Designing a minibinder for Chitinophaga NusG

A lysine projects from a β-strand of the target, Chitinophaga transcription antitermination factor NusG, placing a positive charge between two valines.

Target sequence: MFNEQPLAWYAVYTRAKCEKKVADLLTRKKVEHYYPVKQLVRGRKIVETPLFASYVFVHIPESRSWVVRETENVVNFVYWLEQPAIIPDHEIALIRHFLRDYEEVSVEHFPIQAGRESTSPSGGKIIQLGSSRVKVALNSLGCMLTASIPSREVRVIAGNKTANGHHY

Starting binder, 76 residues: DKTIRIVKRVIEIAEKLLEEMSKYLEVSLEEIIIYPPENPDDPYKAEITYIDENGKRYIIDLEITENNEKMRFRVQ

Structure prediction before any mutation:
Amino acid sequence: MFNEQPLAWYAVYTRAKCEKKVADLLTRKKVEHYYPVKQLVRGRKIVETPLFASYVFVHIPESRSWVVRETENVVNFVYWLEQPAIIPDHEIALIRHFLRDYEEVSVEHFPIQAGRESTSPSGGKIIQLGSSRVKVALNSLGCMLTASIPSREVRVIAGNKTANGHHY
Amino acid sequence: DKTIRIVKRVIEIAEKLLEEMSKYLEVSLEEIIIYPPENPDDPYKAEITYIDENGKRYIIDLEITENNEKMRFRVQ
């Protein structure tokens, strides 16, 4: 009788700047994985930059951990309490959602902490929605996933005072 | 996905409150922080921060599930 082992997401620590190489090798080994990147403009070029420097995520049964460990440029799995740390599916889904739907996605308080992003001030009577930072804790990864909500404009009718703020 | 639905709901609440506040104040939405619970039955917690033209901050503490929300206002 064939017994199925449950699939789980794990974080894999890689040598610096080898994240894509590891992801490509995992593709050839037919290991399901996720290598989140963001695109930055540098001069005339669009450059892919890892969202989590030195990390790739793998979706495997535990029995396949040796295949991942033997992959060139993999250092090891991320461990919690002497076991490979399992990342809940919803944290992977959040990363995908943020990269798809929001702008200026970054990670804070993960081991690869980056510097602060600048914000753009706005003034006048037109209110911009979505220029704000949203942060969601990724409890299993020990970091905050941070992004800017895409900007939109809302026109506010003449800044008149209204009593008590109640309507209808 | 429950967490994504909650994140979207918190953003929606924050933007609707900004629209209402903007009728009376020059404020902008500065930051939304969302804390998923450790236990799946517990509510999500969020902190929504608004800032006015003078740098004064107005904060809404939100407890939210798929079915319920509670909020508390405070000023820093």

That lysine is K135. The binder's first strand pairs with target R133, K135 and A137 through backbone hydrogen bonds, while its first helix runs from target A93 and L94 toward R152. All structures and binding effects here come from a computer model's assessment of the interface, not from measurement. Each candidate is made from the baseline, the best design so far, and compared with it.

1. Q: What does D1→E do at the binder's N-terminus? A: Predicted affinity holds steady, so the baseline stays. The aspartate only grazes target H90 and A93, and the longer glutamate finds no lasting partner as the pose shifts.

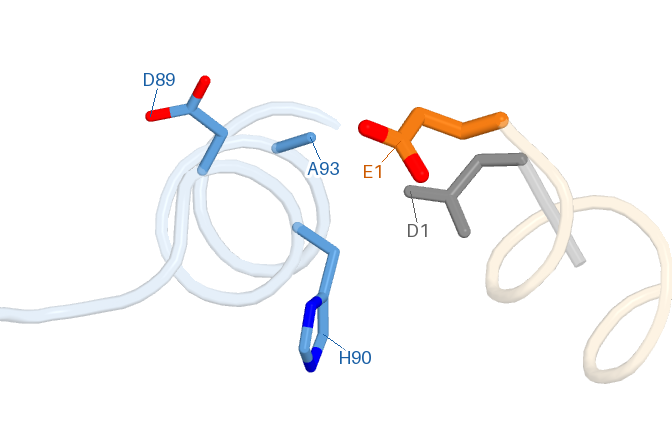
D1→E, with the old side chain gray, the new one orange, and target D89, H90 and A93 blue. Throughout, dashed lines are the polar contacts of just the one model drawn; the discussion ignores those that don't recur across predictions.

2. Q: What about Y24→F in the helix together with E31→H in the first strand? A: The candidate ties in the prediction and is set aside. Neither ring at position 24 steadily engages the target. Binder H31 trades a salt bridge with target K135 for contact with R133, suggesting that the bridge is replaceable.

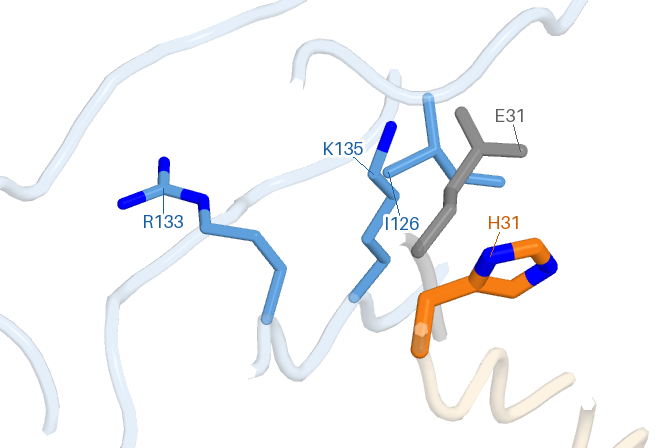
E31→H beside target I126, R133 and K135.

3. Q: Does a larger ring, Y24→W, change anything? A: The modelled interface is about as good as before, and the baseline stands. The tryptophan reaches target G159, N160 and K161 but merely brushes them.

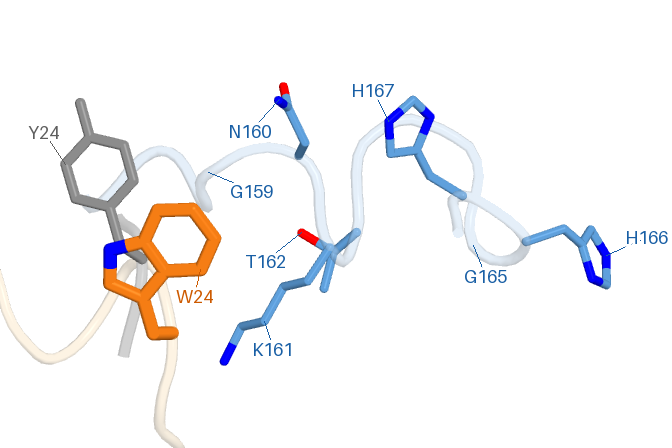
Y24→W near target G159, N160, K161 and T162.

4. Q: How does I11→F fare in mid-helix? A: Predicted affinity decreases sharply, so I11 stays. Isoleucine nestles against target Y102 and I149, whereas the candidate cannot be placed reliably. A rigid ring is probably too bulky for this hydrophobic spot.

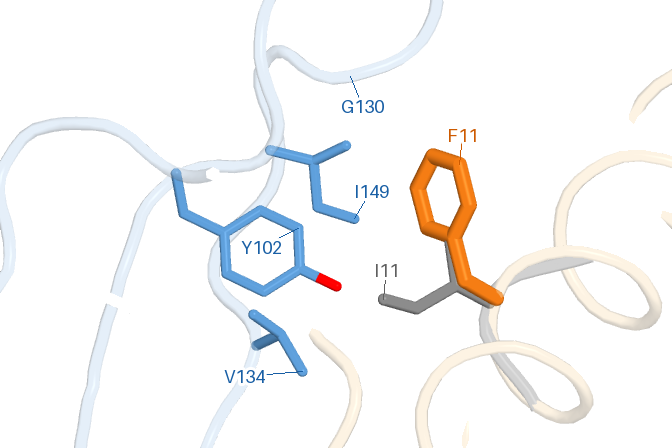
I11→F laid onto the earlier pose, with target Y102, V134 and I149.

5. Q: What follows from two first-strand replacements, E30→H and Y35→W? A: The pair comes out ahead in the prediction and becomes the baseline. Position 30 keeps its backbone hydrogen bond to target R133, while position 35 still skims target A137 and leaves M144. The pose shifts, but these contacts do not explain the gain, and neither replacement can take sole credit.

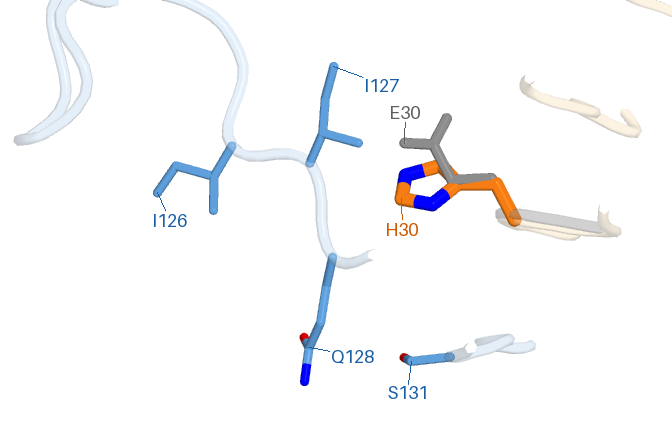
E30→H, with the old binder laid onto the new pose, near target I126, I127, Q128 and S131.

6. Q: What if E31→K reverses a charge on that strand? A: This is a far poorer predicted binder, and it is dropped. Glutamate forms a salt bridge with target K135; with lysine, no dependable pose emerges. Since histidine is tolerated here in candidate 2, repulsion from target K135 and R133 is a likelier cause than the lost bridge alone.

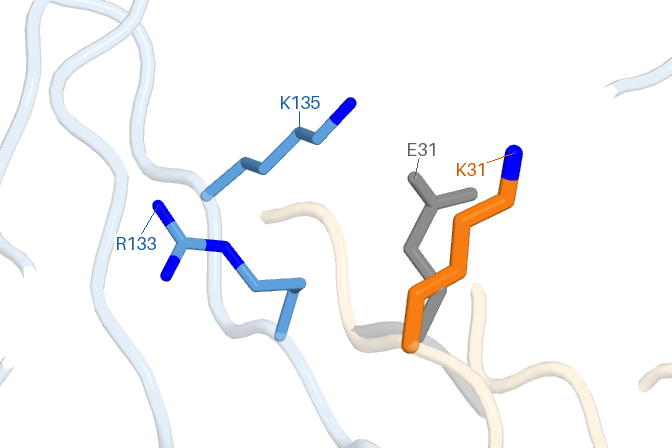
E31→K laid onto the earlier pose, facing target R133 and K135.

7. Q: What does I4→T do early in the helix? A: The modelled interface deteriorates, so I4 remains. Isoleucine rests on target A93 and H97, but the smaller, more polar threonine keeps only H97. In the shifted pose, binder K8 meets target H97 but also nears the like-charged R100. Binder I33 loses target K135, and binder P36 loses its hydrogen bond to target N139.

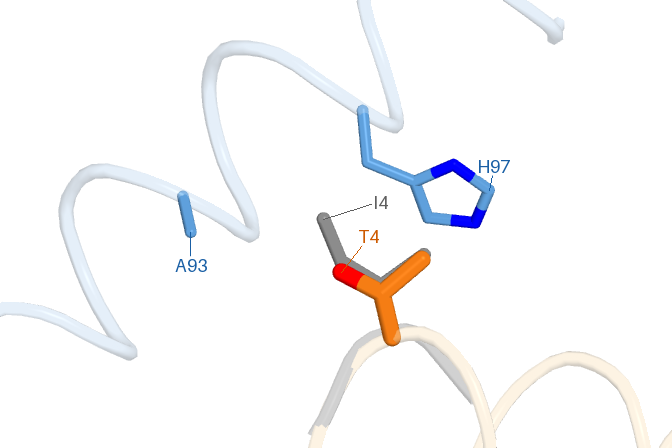
I4→T, with the old binder laid onto the new pose, beside target A93 and H97.

8. Q: And P36→L, in the loop after the first strand? A: It falls far behind in the prediction and is discarded. Proline sits against target V136 and A137, its backbone hydrogen-bonded to N139, while the leucine candidate has no trustworthy pose. Proline's compact, rigid ring may shape the strand's exit.

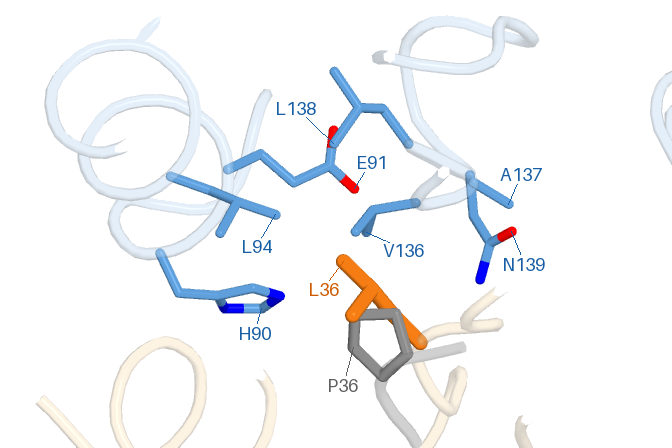
P36→L among target L94, V136, A137 and N139.

9. Q: What comes of pairing I13→E in the helix with I51→L in the second strand? A: Predicted affinity is essentially unchanged, and neither is kept. Position 13 has no steady partner either way. Binder L51 gives up the isoleucine's contact with target I127, which appears dispensable.

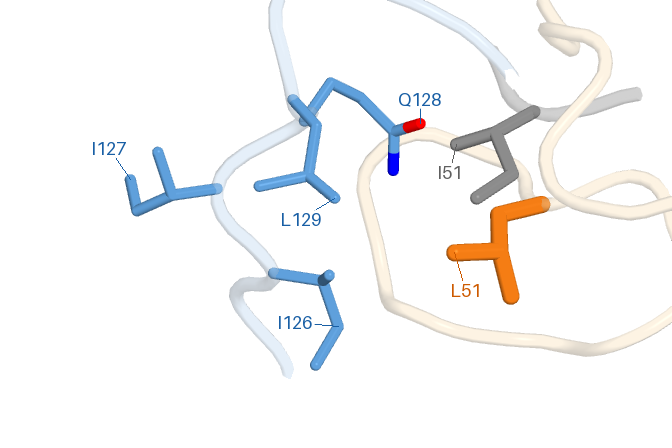
I51→L near target I126, I127, Q128 and L129.

10. Q: How do I32→W in the first strand and P36→E in the following loop fare together? A: The modelled interface deteriorates severely, and the baseline stands. Binder I32 lies against target V134 and pairs with the R133 and K135 backbone, while binder P36 covers target V136 and A137. The candidate's placement is uncertain; crowding by tryptophan, loss of proline, or both could be responsible.

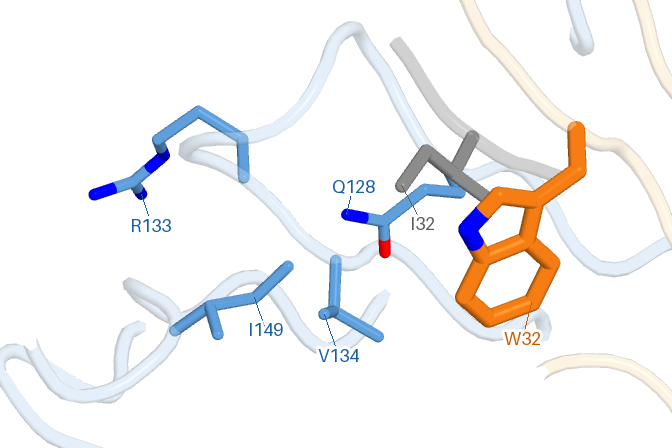
I32→W beside target Q128, R133, V134 and I149.

11. Q: What happens with E15→Y in the helix? A: Predicted affinity increases greatly, making this the baseline. The glutamate, salt-bridged to target R152 in the starting design, by now only grazes V154. With the pose adjusted, tyrosine lies along target R152 and E153 and hydrogen-bonds to the P150 backbone. It seems to supply both a broad surface and a polar anchor.

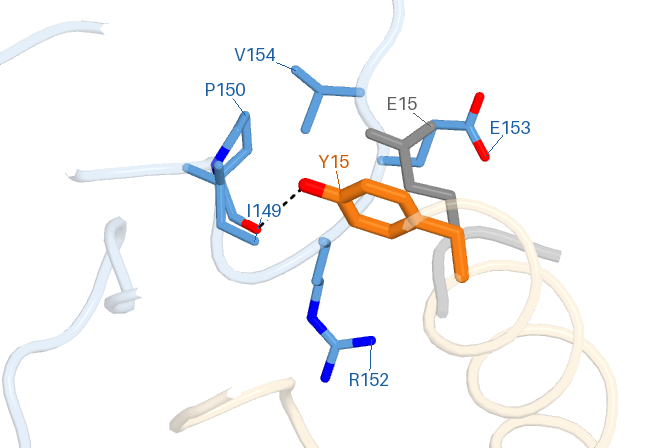
E15→Y with target I149, P150, R152, E153 and V154.

12. Q: What does an aromatic ring do in the loop, as P36→F? A: The result is a much poorer predicted binder, so proline stays. Its contacts with target V136 and A137 give way to an unresolved pose. As with leucine, hydrophobic bulk is apparently no substitute for proline's shape.

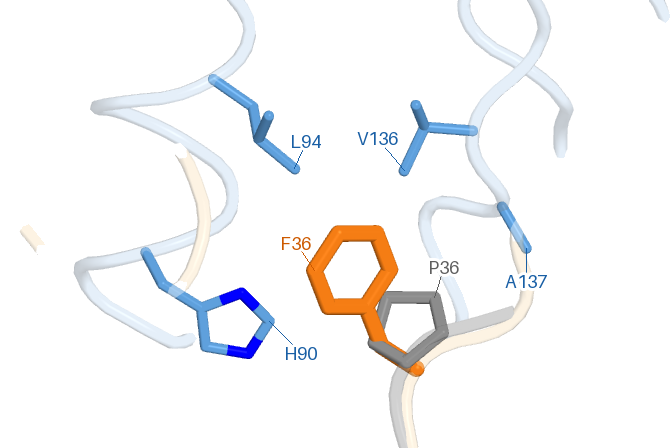
P36→F laid onto the earlier pose, near target H90, L94, V136 and A137.

13. Q: What if Y15→F removes the hydroxyl? A: The candidate comes out behind in the prediction, and Y15 is retained. Phenylalanine cannot make the hydrogen bond to target P150, and it settles on I149 instead of R152 and E153, while binder T3 picks up target H90. The hydroxyl probably helps position the ring.

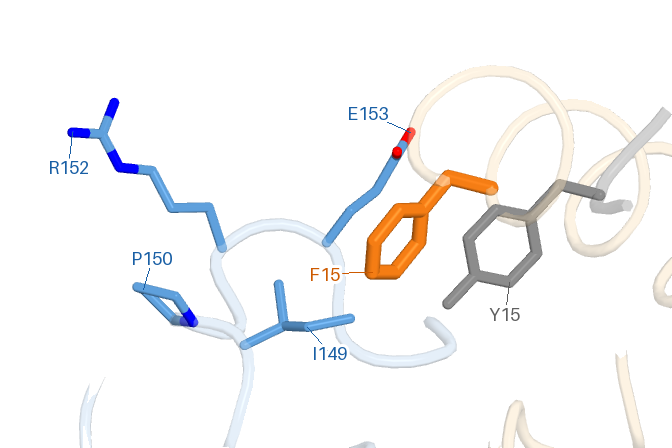
Y15→F beside target I149, P150, R152 and E153.

14. Q: Does E26→W, in the loop after the helix, make a difference? A: The prediction stays level, so it is not adopted. Glutamate only brushes target R152, and tryptophan, despite its size, finds no stable contact.

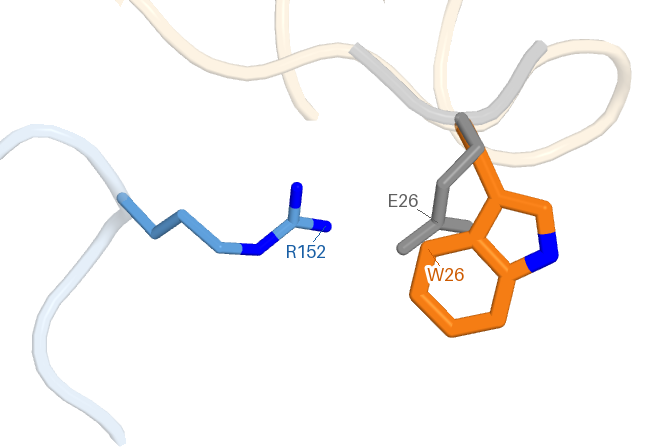
E26→W near target R152.

15. Q: How does T3→A fare at the start of the helix? A: The modelled interface improves, giving a new baseline. Threonine contacts target L94, whereas alanine meets both H90 and L94, and binder K8 now reaches target H97. A small, helix-favoring side chain may let the two helices sit closer.

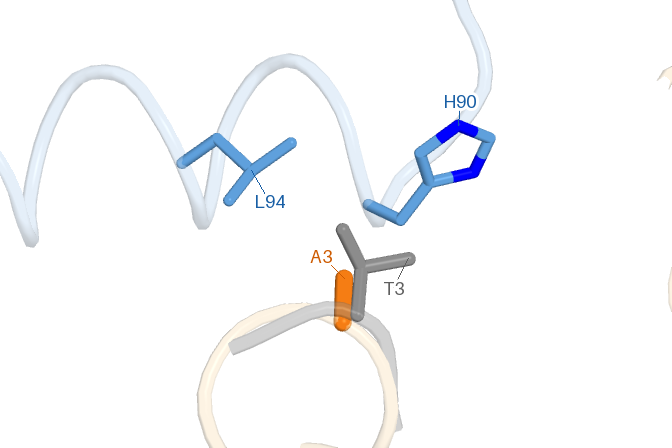
T3→A against target H90 and L94.

16. Q: What does returning to glutamate, Y15→E, do now? A: Predicted affinity decreases, so tyrosine stays. Glutamate forms a salt bridge with target R152 but forfeits the P150 hydrogen bond and the ring's contacts with P150, R152 and E153. Charge pairing seems worth less here than that combination.

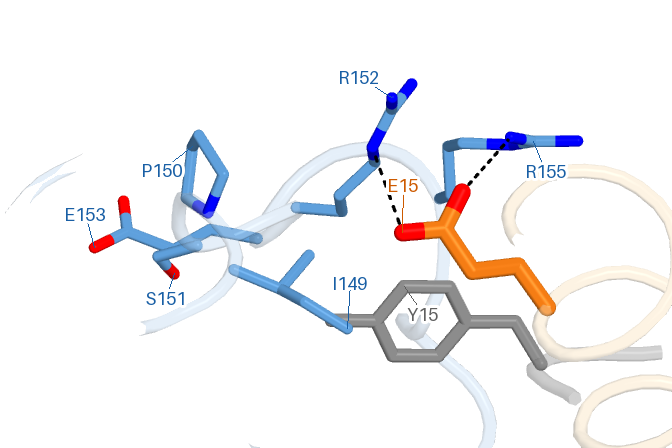
Y15→E with target P150, S151, R152 and E153.

17. Q: What if W35→G removes a side chain at the first strand's end? A: This is a poorer predicted binder, and W35 remains. In the baseline, tryptophan leans on target R116; glycine only skims A137. As the pose shifts, binder I11, Y15 and P36 lose target Y102, E153 and V136 respectively, though new contacts form with target I149 and V154. Lost packing and a more flexible strand may both contribute.

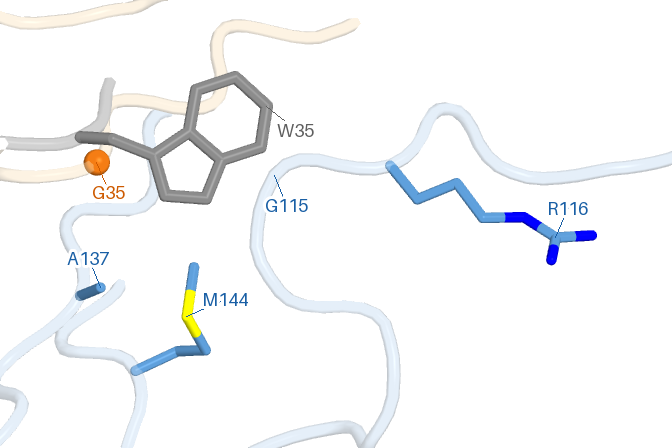
W35→G near target G115, R116, A137 and M144.

The best design is candidate 15, which carries T3→A, E15→Y, E30→H and Y35→W. It is a far better predicted binder than the start, and its interface is modelled with confidence.

Final sequence: DKAIRIVKRVIEIAYKLLEEMSKYLEVSLHEIIIWPPENPDDPYKAEITYIDENGKRYIIDLEITENNEKMRFRVQ

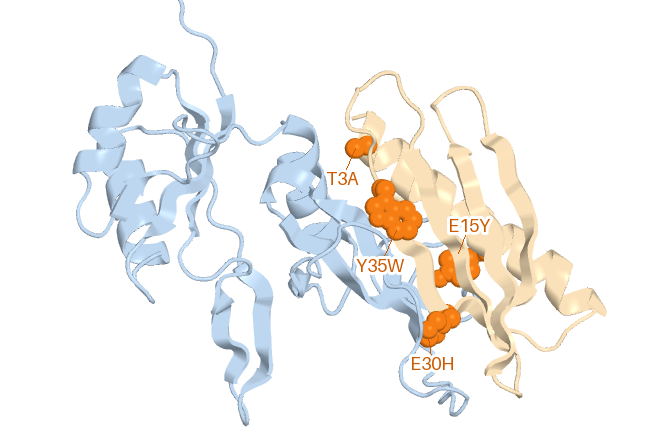
The whole final complex, with the target pale blue, the binder pale orange, and side chains that differ from the start as orange spheres.

For this target, the predictions favor a binder strand, at positions 30 to 34, that pairs with the backbone of target R133, K135 and A137, with isoleucines at 32 and 34 covering target V134 and V136. Glutamate suits binder position 31, opposite target K135, and histidine appears tolerated. Tryptophan at 35 does better than glycine, and proline is preferred at 36. Along the binder helix, they favor a small alanine at 3, isoleucines at 4 and 11, and especially tyrosine at 15, whose ring and hydroxyl both engage the stretch from target P150 to E153.

The predictions argue against lysine at binder position 31, threonine at 4, phenylalanine at 11 or 15, and large hydrophobic side chains at 36. The replacements tried at 1, 13, 24, 26 and 51, where the binder makes little or seemingly dispensable contact, leave predicted affinity about the same.